User: The target is a HicB family antitoxin from a type II toxin-antitoxin system in the Bacteroidota/Chlorobiota group.

Target sequence: MKKNLRYYLSLNYPIHVERMKDGMYCASISLVRGCKGYATDIAQAVEELQGVKESLFELMMEQGKTIPEPTVHLEIPVREFERLPSRKRLGRFVKTAV

Starting nanobody, numbered sequentially: QVQLQESGGGLVQAGGSLRLSCAASGRTSRIKTMGWFRQAPGKEREFVAAITLDTGKTYDADSVKGRFAISRDNAKNTVYLQMNSLKPEDTAVYYCAAMRLVAFEFEAEFFAYWGQGTQVTVSS

Predicted starting complex, target first:
């Protein structure tokens, strides 16, 4: 099956949020160049980012570019992981560091 | 789906002025940012100026700051580039371009729509 826009929009891209010198917030998906949203509060910056993500992914597909897919890294204490009710479903996302 | 039409290019003496226009037509409701690029013979296309259509916030390349001014007329779906104090190194084909996003980085790859370009020639 060909990966379409819906596929990429369903992926969990890590979001970085930082406060700029001027008091604005920048929410970004660093994996994708130029994928940034700006606003005076965090929630709005993330909302702006979602609009930018959709438009930019659409453009990248129109241009025949590969959209990078995220890798999810979770750092949880092993003891706490073993106590999770859903630990079996989460275990498939755990990578051995070595 | 979106067409961009430039006008206003031509030949001008150094120190002179020109005003470029770019009219957008078609499905223009998706356009969030418009701007201008230029390309001189044998050189890479470079960013000149951009304007965010809903806020009117403008962005200028350092090489044209203080000399060029971008503006908009949203009722006409048109942006303008006022070019003052022109220098021979401003000689280039000027391209109108448009994005479907609000941006703070103006790489050519982020622009979905492009005009055919208008020649500006500044004689010394």
């Amino acid at each position: 099956m060909k990966k379409n826009l819906r596929y990429y929009l369903s992926l969990n891209y890590p979001i970085h949020v930082e406060r700029m010198k001027d008091g604005m917030y920048c929410a970004s998906i660093s994996l994708v160049r130029g994928c940034k949203g700006y606003a005076t509060d965090i929630a709005q910056a993330v909302e702006e980012l979602q609009g930018v993500k959709e438009s930019l992914f659409e453009l990248m597909m129109e241009q025949g570019k590969t959209i990078p897919e995220p890798t999810v890294h979770l750092e949880i204490p092993v003891r706490e992981f073993e106590r999770l009710p859903s630990r079996k479903r989460l275990g498939r996302f755990v990578k051995t560091a070595v | 789906q979106v067409q961009l039409q430039e006008s206003g290019g031509g030949l001008v003496q150094a120190g002179g002025s020109l005003r470029l226009s770019c009219a957008a037509s078609g499905r223009t409701s998706r356009i969030k940012t418009m701007g201008w690029f230029r390309q001189a013979p044998g050189k890479e296309r470079e960013f000149v100026a951009a304007i965010t259509l809903d806020t009117g916030k403008t962005y200028d390349a350092d090489s044209v700051k203080g000399r060029f001014a971008i503006s908009r007329d949203n009722a006409k779906n048109t942006v303008y580039l006022q070019m003052n104090s022109l220098k021979p190194e401003d000689t280039a084909v000027y391209y109108c371009a448009a994005m479907r996003l609000v941006a703070f980085e103006f790489e050519a790859e982020f622009f979905a729509y492009w005009g055919q370009g208008t020649q500006v020639t500044v004689s010394s």

Advisor: All structures and binding effects here come from computation, not measurement.

User: The binder's Thr52 makes no steady target contact, and its Phe104 rests against target Tyr38. Does Thr52→Val/Phe104→Met leave predicted affinity intact?

Advisor: Predicted affinity actually increases, and this becomes the working design. Binder Val52 makes no steady contact either, while Met104 still meets Tyr38. Flexible methionine may fit the ring better, but neither mutation is tested alone.

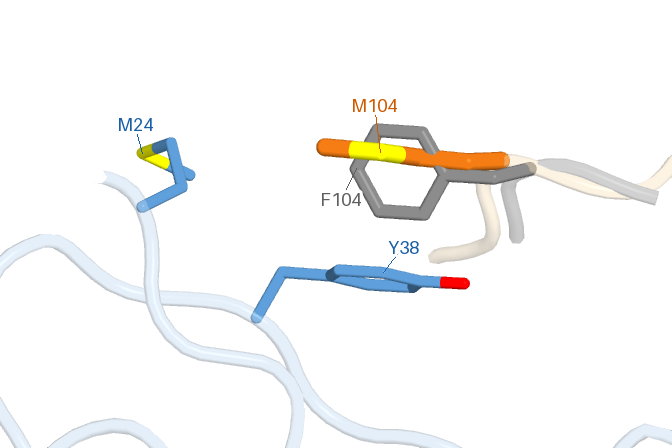
Phe104→Met near target Met24 and Tyr38, with the old side chain gray, the new one orange and target residues blue. Each close-up shows one of several predicted models, with close polar atoms joined by dashes; the text counts only contacts that most of the models share.

User: Is binding predicted to survive Thr55→Gly/Leu101→Tyr/Glu107→Asp intact? Binder Thr55 has no steady partner, Leu101 lies against target Ser55 and Leu56, and Glu107 forms a salt bridge with target Arg33.

Advisor: Yes, predicted binding improves, so all three carry forward. Tyr101 settles against target Val52, Asp107 keeps the bridge, and Gly55 has no steady partner. Binder Arg100 loses a backbone hydrogen bond to target Ser55, and Phe110 leaves target Leu56, so the contacts don't readily explain the gain.

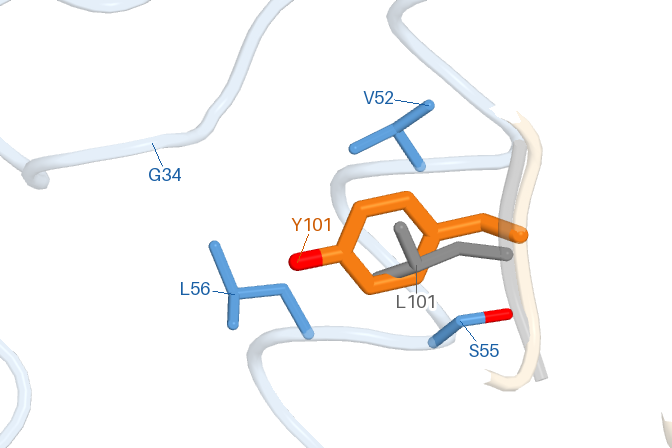
Leu101→Tyr with target Gly34, Val52, Ser55 and Leu56.

User: What's the predicted verdict on Arg100→Gly/Val102→Ala? Arg100 bridges to target Glu58 and Glu62, while Val102 grazes target Lys36 and Val52.

Advisor: Unfavorable: weaker predicted binding. Gly100 only brushes target Ser55 and Ala102 loses steady contact, though binder Ala112 gains target Leu59. Removing a positive charge beside two glutamates is the likely cost.

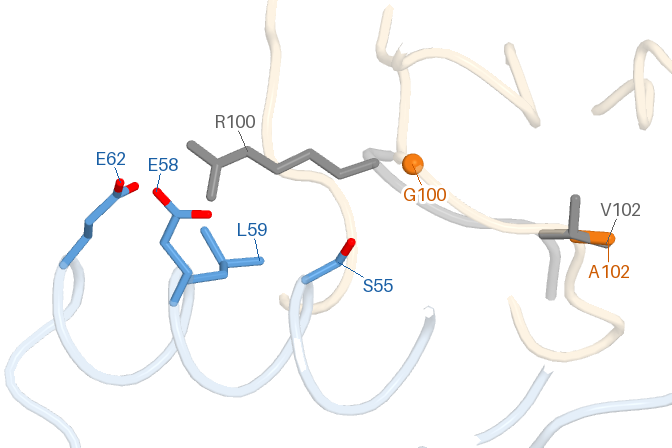
Arg100→Gly/Val102→Ala with target Ser55, Glu58, Leu59 and Glu62.

User: Binder Arg30 pairs with target Glu58. Glu109 bridges to target Arg33 and Lys65 and makes a backbone hydrogen bond with Gln63. How does Arg30→Tyr/Glu109→Leu stack up against the working design?

Advisor: Far behind it in predicted binding. Tyr30 finds no steady partner, and Leu109 only skims target Arg33, Leu59, Gln63 and Lys65. Neutral side chains cannot form the lost salt bridges, which probably explains the drop.

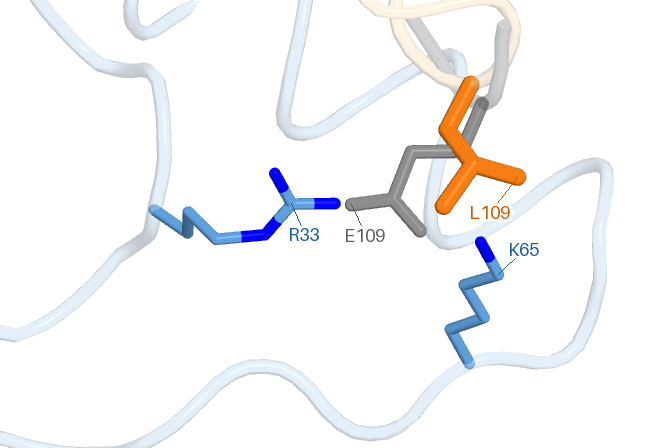
Glu109→Leu with target Arg33 and Lys65.

User: Is predicted binding preserved with Thr33→Ile/Tyr101→Phe? Binder Thr33 has no steady contact, and Tyr101 sits against target Val52.

Advisor: Preserved and improved in the model, making this the working design. Phe101 spans target Val52, Ser55 and Leu56. A ring without a hydroxyl may suit this largely nonpolar stretch of helix, although Ile33, with no steady contact, could help indirectly.

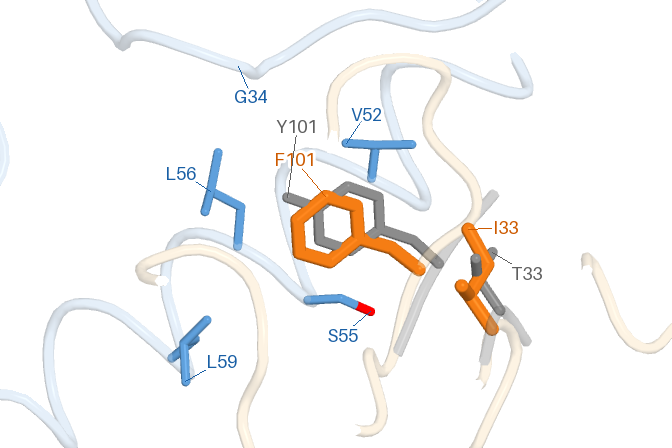
Thr33→Ile/Tyr101→Phe with target Gly34, Val52, Ser55, Leu56 and Leu59.

User: Neither Asp54 nor Ala108 of the binder steadily touches the target. Might Asp54→Ser/Ala108→Glu be expected to bind more poorly?

Advisor: No, predicted binding is similar, and the working design stays. Neither new residue engages the target steadily, which may be why their charge matters little.

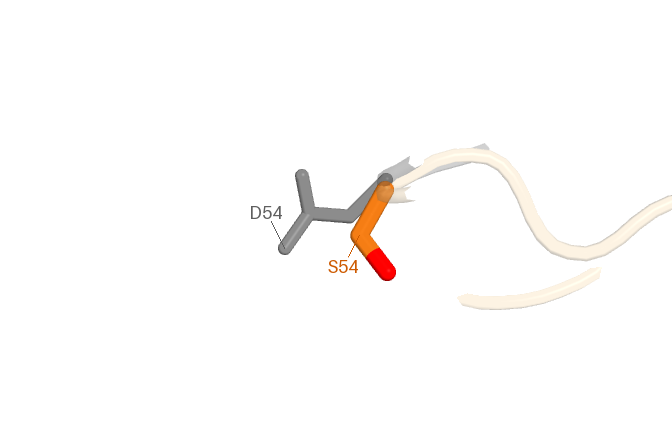
Asp54→Ser, with no target residue close enough to draw.

User: Phe110 presses against target Arg33 and Gly34, and Phe111 grazes target Leu59. Does Phe110→Gln/Phe111→Leu leave predicted affinity intact?

Advisor: No, predicted affinity drops sharply. The model cannot place this variant reliably, so its contacts are unknown. Glycine leaves room for a flat ring to approach the target backbone, and polar glutamine may be a poor substitute.

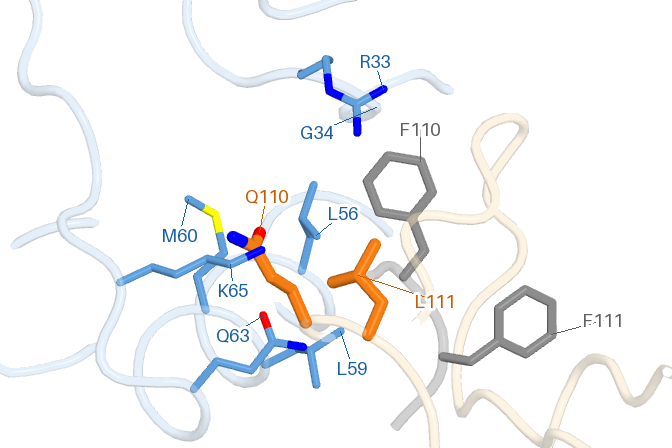
Phe110→Gln/Phe111→Leu laid onto the working design's pose, with target Arg33, Gly34, Leu56, Leu59, Met60, Gln63 and Lys65.

User: Does predicted binding survive Arg100→Leu/Phe110→Leu/Phe111→Leu? Arg100 now pairs with target Glu62, Phe110 covers target Arg33 and Gly34, and Phe111 brushes target Leu59.

Advisor: No, it is predicted to weaken greatly, again without a trustworthy pose. Keeping these positions hydrophobic seems insufficient, but the lost charge and lost rings cannot be weighed separately.

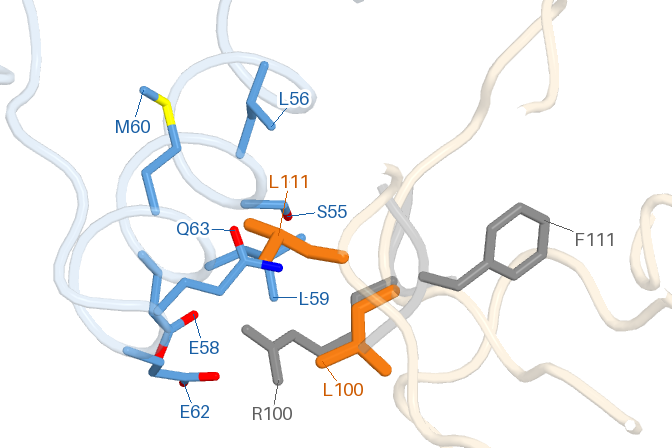
Arg100→Leu and Phe111→Leu laid onto the working design's pose, with target Ser55, Leu56, Glu58, Leu59, Met60, Glu62 and Gln63.

User: Met104 contacts target Tyr38, and Phe110 contacts target Arg33 and Gly34. What's the verdict on Met104→Phe/Phe110→Tyr?

Advisor: Unfavorable: much weaker predicted binding. Phe104 still meets Tyr38, but Tyr110 keeps only Gly34. The added hydroxyl may shift the ring off Arg33, and restoring Phe104 may also cost something.

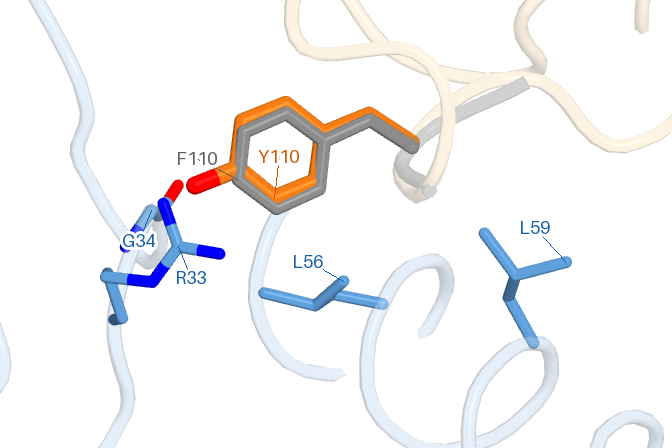
Phe110→Tyr with target Arg33, Gly34, Leu56 and Leu59.

User: How does Met104→Gly/Asp107→Glu stack up? Met104 leans on target Tyr38, and Asp107 bridges to target Arg33.

Advisor: Behind the working design in predicted binding. Gly104 loses Tyr38, Glu107 only grazes Arg33, and binder Glu105 stops nestling against target Lys36. Glutamate at 107 formed the bridge earlier, so the missing side chain at 104 may be loosening the loop.

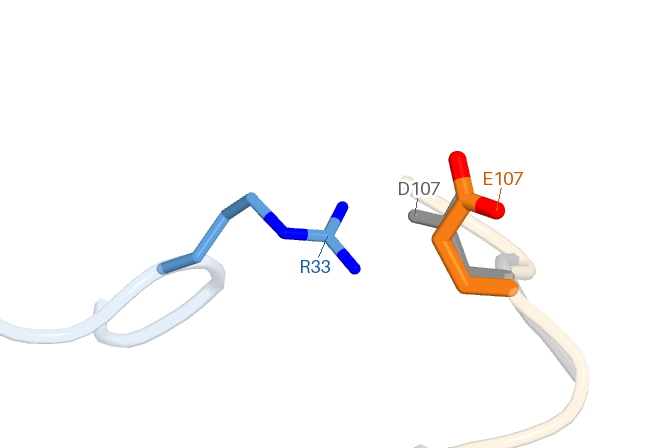
Asp107→Glu with target Arg33.

User: Phe101 spans target Val52, Ser55 and Leu56, while Asp107 pairs with target Arg33. Is binding preserved with Phe101→Tyr/Asp107→Val?

Advisor: No, predicted binding is greatly reduced. Tyr101 keeps the same partners, so the hydroxyl need not prevent those contacts. Val107 touches Arg33 without a salt bridge, and binder Glu105 loses both its packing and its bridge with target Lys36. The lost charge pairs are the likelier cause.

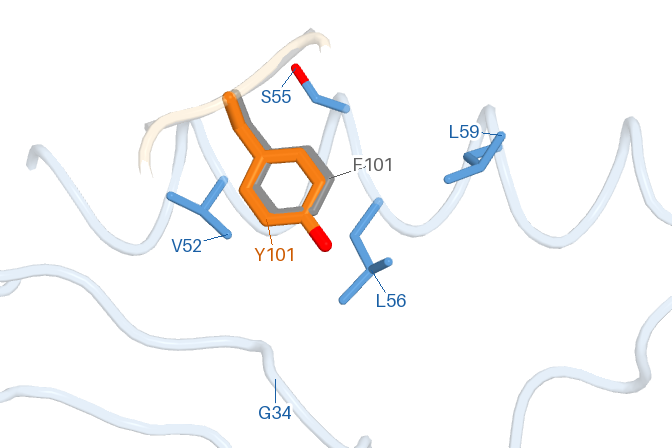
Phe101→Tyr with target Gly34, Val52, Ser55, Leu56 and Leu59.

User: Val102 brushes target Lys36 and Val52, Asp107 pairs with target Arg33, and Glu109 engages target Arg33, Lys65 and Gln63. Might Val102→Asp/Asp107→Tyr/Glu109→Trp be expected to bind more poorly?

Advisor: Yes, poorer binding is expected. Tyr107 lies against Arg33 and hydrogen-bonds to it. Trp109 covers target Leu56, Leu59, Met60 and Lys65, keeping the backbone bond to Gln63. But the salt bridges at 107 and 109 vanish, and Asp102 sits near the like charge of target Glu48. Binder Glu105 and Phe110 also stop packing against Lys36 and Arg33, respectively. The new aromatic contacts probably compensate only partly.

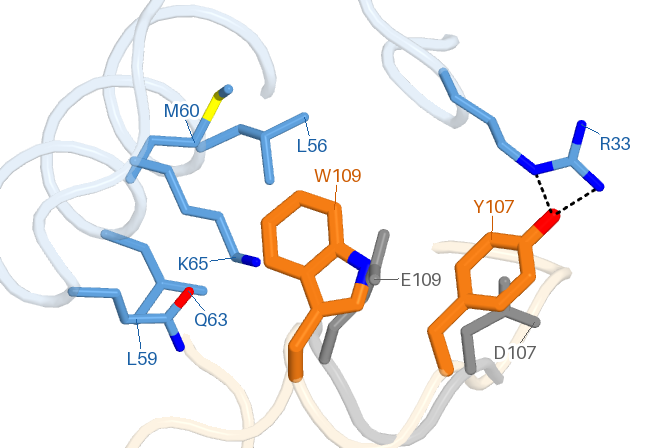
Asp107→Tyr and Glu109→Trp with target Arg33, Leu56, Leu59, Met60, Gln63 and Lys65.

User: Does Phe101→Leu/Met104→Leu/Glu105→Thr leave affinity intact? Phe101 covers target Val52, Ser55 and Leu56, Met104 meets target Tyr38, and Glu105 lies along target Lys36 in a salt bridge.

Advisor: No, predicted affinity falls steeply. Leu101 keeps only Leu56, and neither Leu104 nor Thr105 holds a steady contact. These shorter side chains seem unable to reach the target's strand residues, and threonine has no charge to offer Lys36.

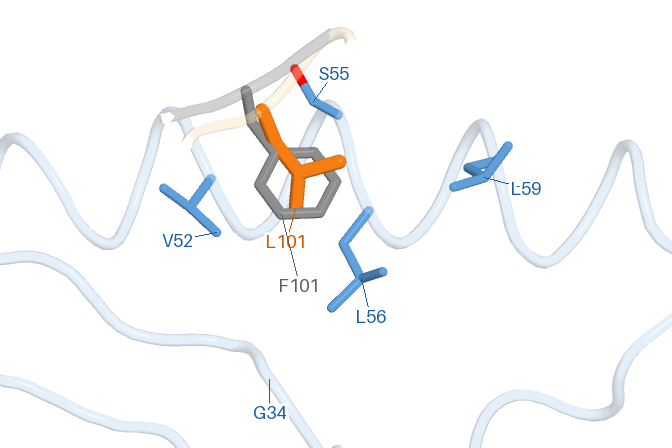
Phe101→Leu with target Gly34, Val52, Ser55, Leu56 and Leu59.

User: Asp107 and Phe110 both engage target Arg33, and Phe110 also touches target Gly34. Does binding survive Asp107→Val/Phe110→Leu?

Advisor: No, predicted binding weakens greatly. Val107 skims Arg33 and Gly34, while Leu110 rests on Gly34 and target Leu56. Binder Glu105, Glu109 and Ala112 gain contacts with target Tyr38, Arg33 and Leu59, respectively. However, binder Arg30 loses Glu58, Phe101 loses Val52, and Glu109 loses its bond to Gln63. Weakening the hold on Arg33 may shift the whole interface.

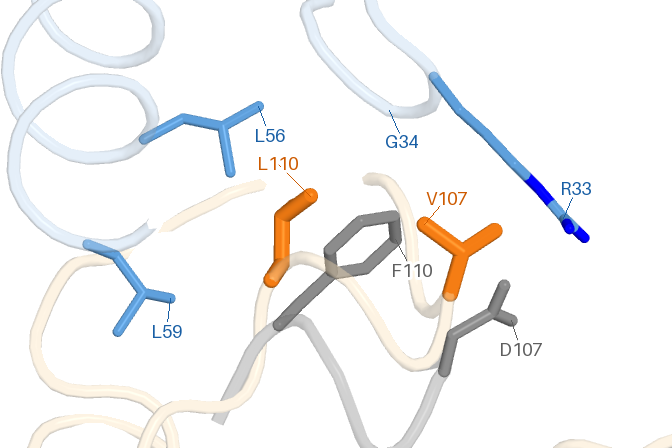
Asp107→Val/Phe110→Leu with target Arg33, Gly34, Leu56 and Leu59.

User: What's the verdict on Phe110→Lys/Ala112→Pro? Phe110 sits on target Arg33 and Gly34, and Ala112 lightly touches target Leu59.

Advisor: Unfavorable: far weaker predicted binding, with no dependable pose. Lysine would replace the ring with a positive charge near Arg33, and proline could constrain the loop.

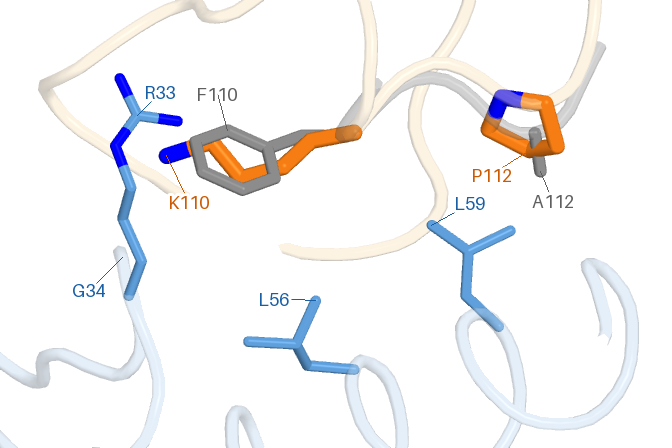
Phe110→Lys/Ala112→Pro laid onto the working design's pose, with target Arg33, Gly34, Leu56 and Leu59.

User: Arg30 bridges to target Glu58, and Ala112 grazes target Leu59. How does Arg30→Lys/Ala112→Pro stack up?

Advisor: Behind the working design in predicted binding. Lys30 makes no steady contact despite keeping the charge, perhaps because it lacks arginine's reach. Pro112 settles against Leu59, suggesting that Lys110 was the larger problem in the previous variant.

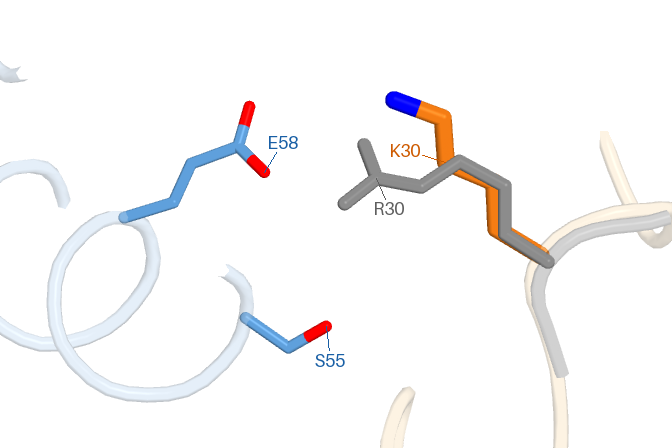
Arg30→Lys with target Ser55 and Glu58.

User: Which design is best overall, and what does this target want?

Advisor: The best is the working design, carrying Thr33→Ile/Thr52→Val/Thr55→Gly/Leu101→Phe/Phe104→Met/Glu107→Asp. It is predicted to bind far better than the start, with a confidently modelled interface.

Final sequence: QVQLQESGGGLVQAGGSLRLSCAASGRTSRIKIMGWFRQAPGKEREFVAAIVLDGGKTYDADSVKGRFAISRDNAKNTVYLQMNSLKPEDTAVYYCAAMRFVAMEFDAEFFAYWGQGTQVTVSS

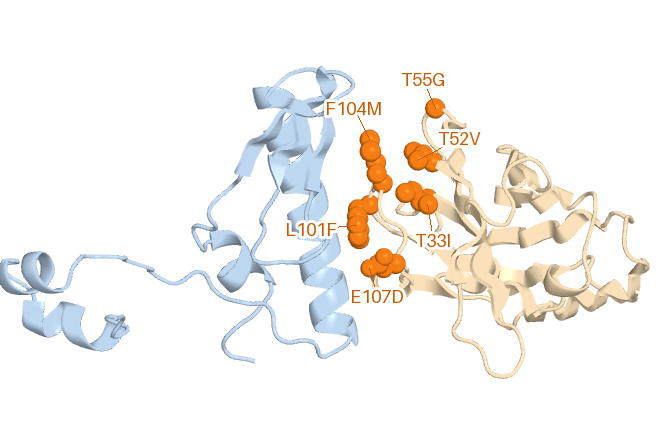
The final complex, with the target pale blue, the binder pale orange and side chains that differ from the start as orange spheres.

The predictions favor an interface carried mostly by the binder's CDR3 loop, with matched charges around nonpolar contacts. Arginines at binder positions 30 and 100 pair with target Glu58 and Glu62. Acidic Glu105, Asp107 and Glu109 meet the target's basic residues: Lys36, Arg33, and both Arg33 and Lys65, respectively. Phe101 suits the target helix at Val52, Ser55 and Leu56, Met104 suits target Tyr38, and Phe110 suits target Arg33 and Gly34.

Because mutations came in groups, individual preferences remain inferences. The predictions argue against neutralizing those charges, shortening the side chain at 104, or placing an acid at 102 near target Glu48. They especially discourage replacing Phe110, since every variant that does so, even with tyrosine, is predicted to bind far worse.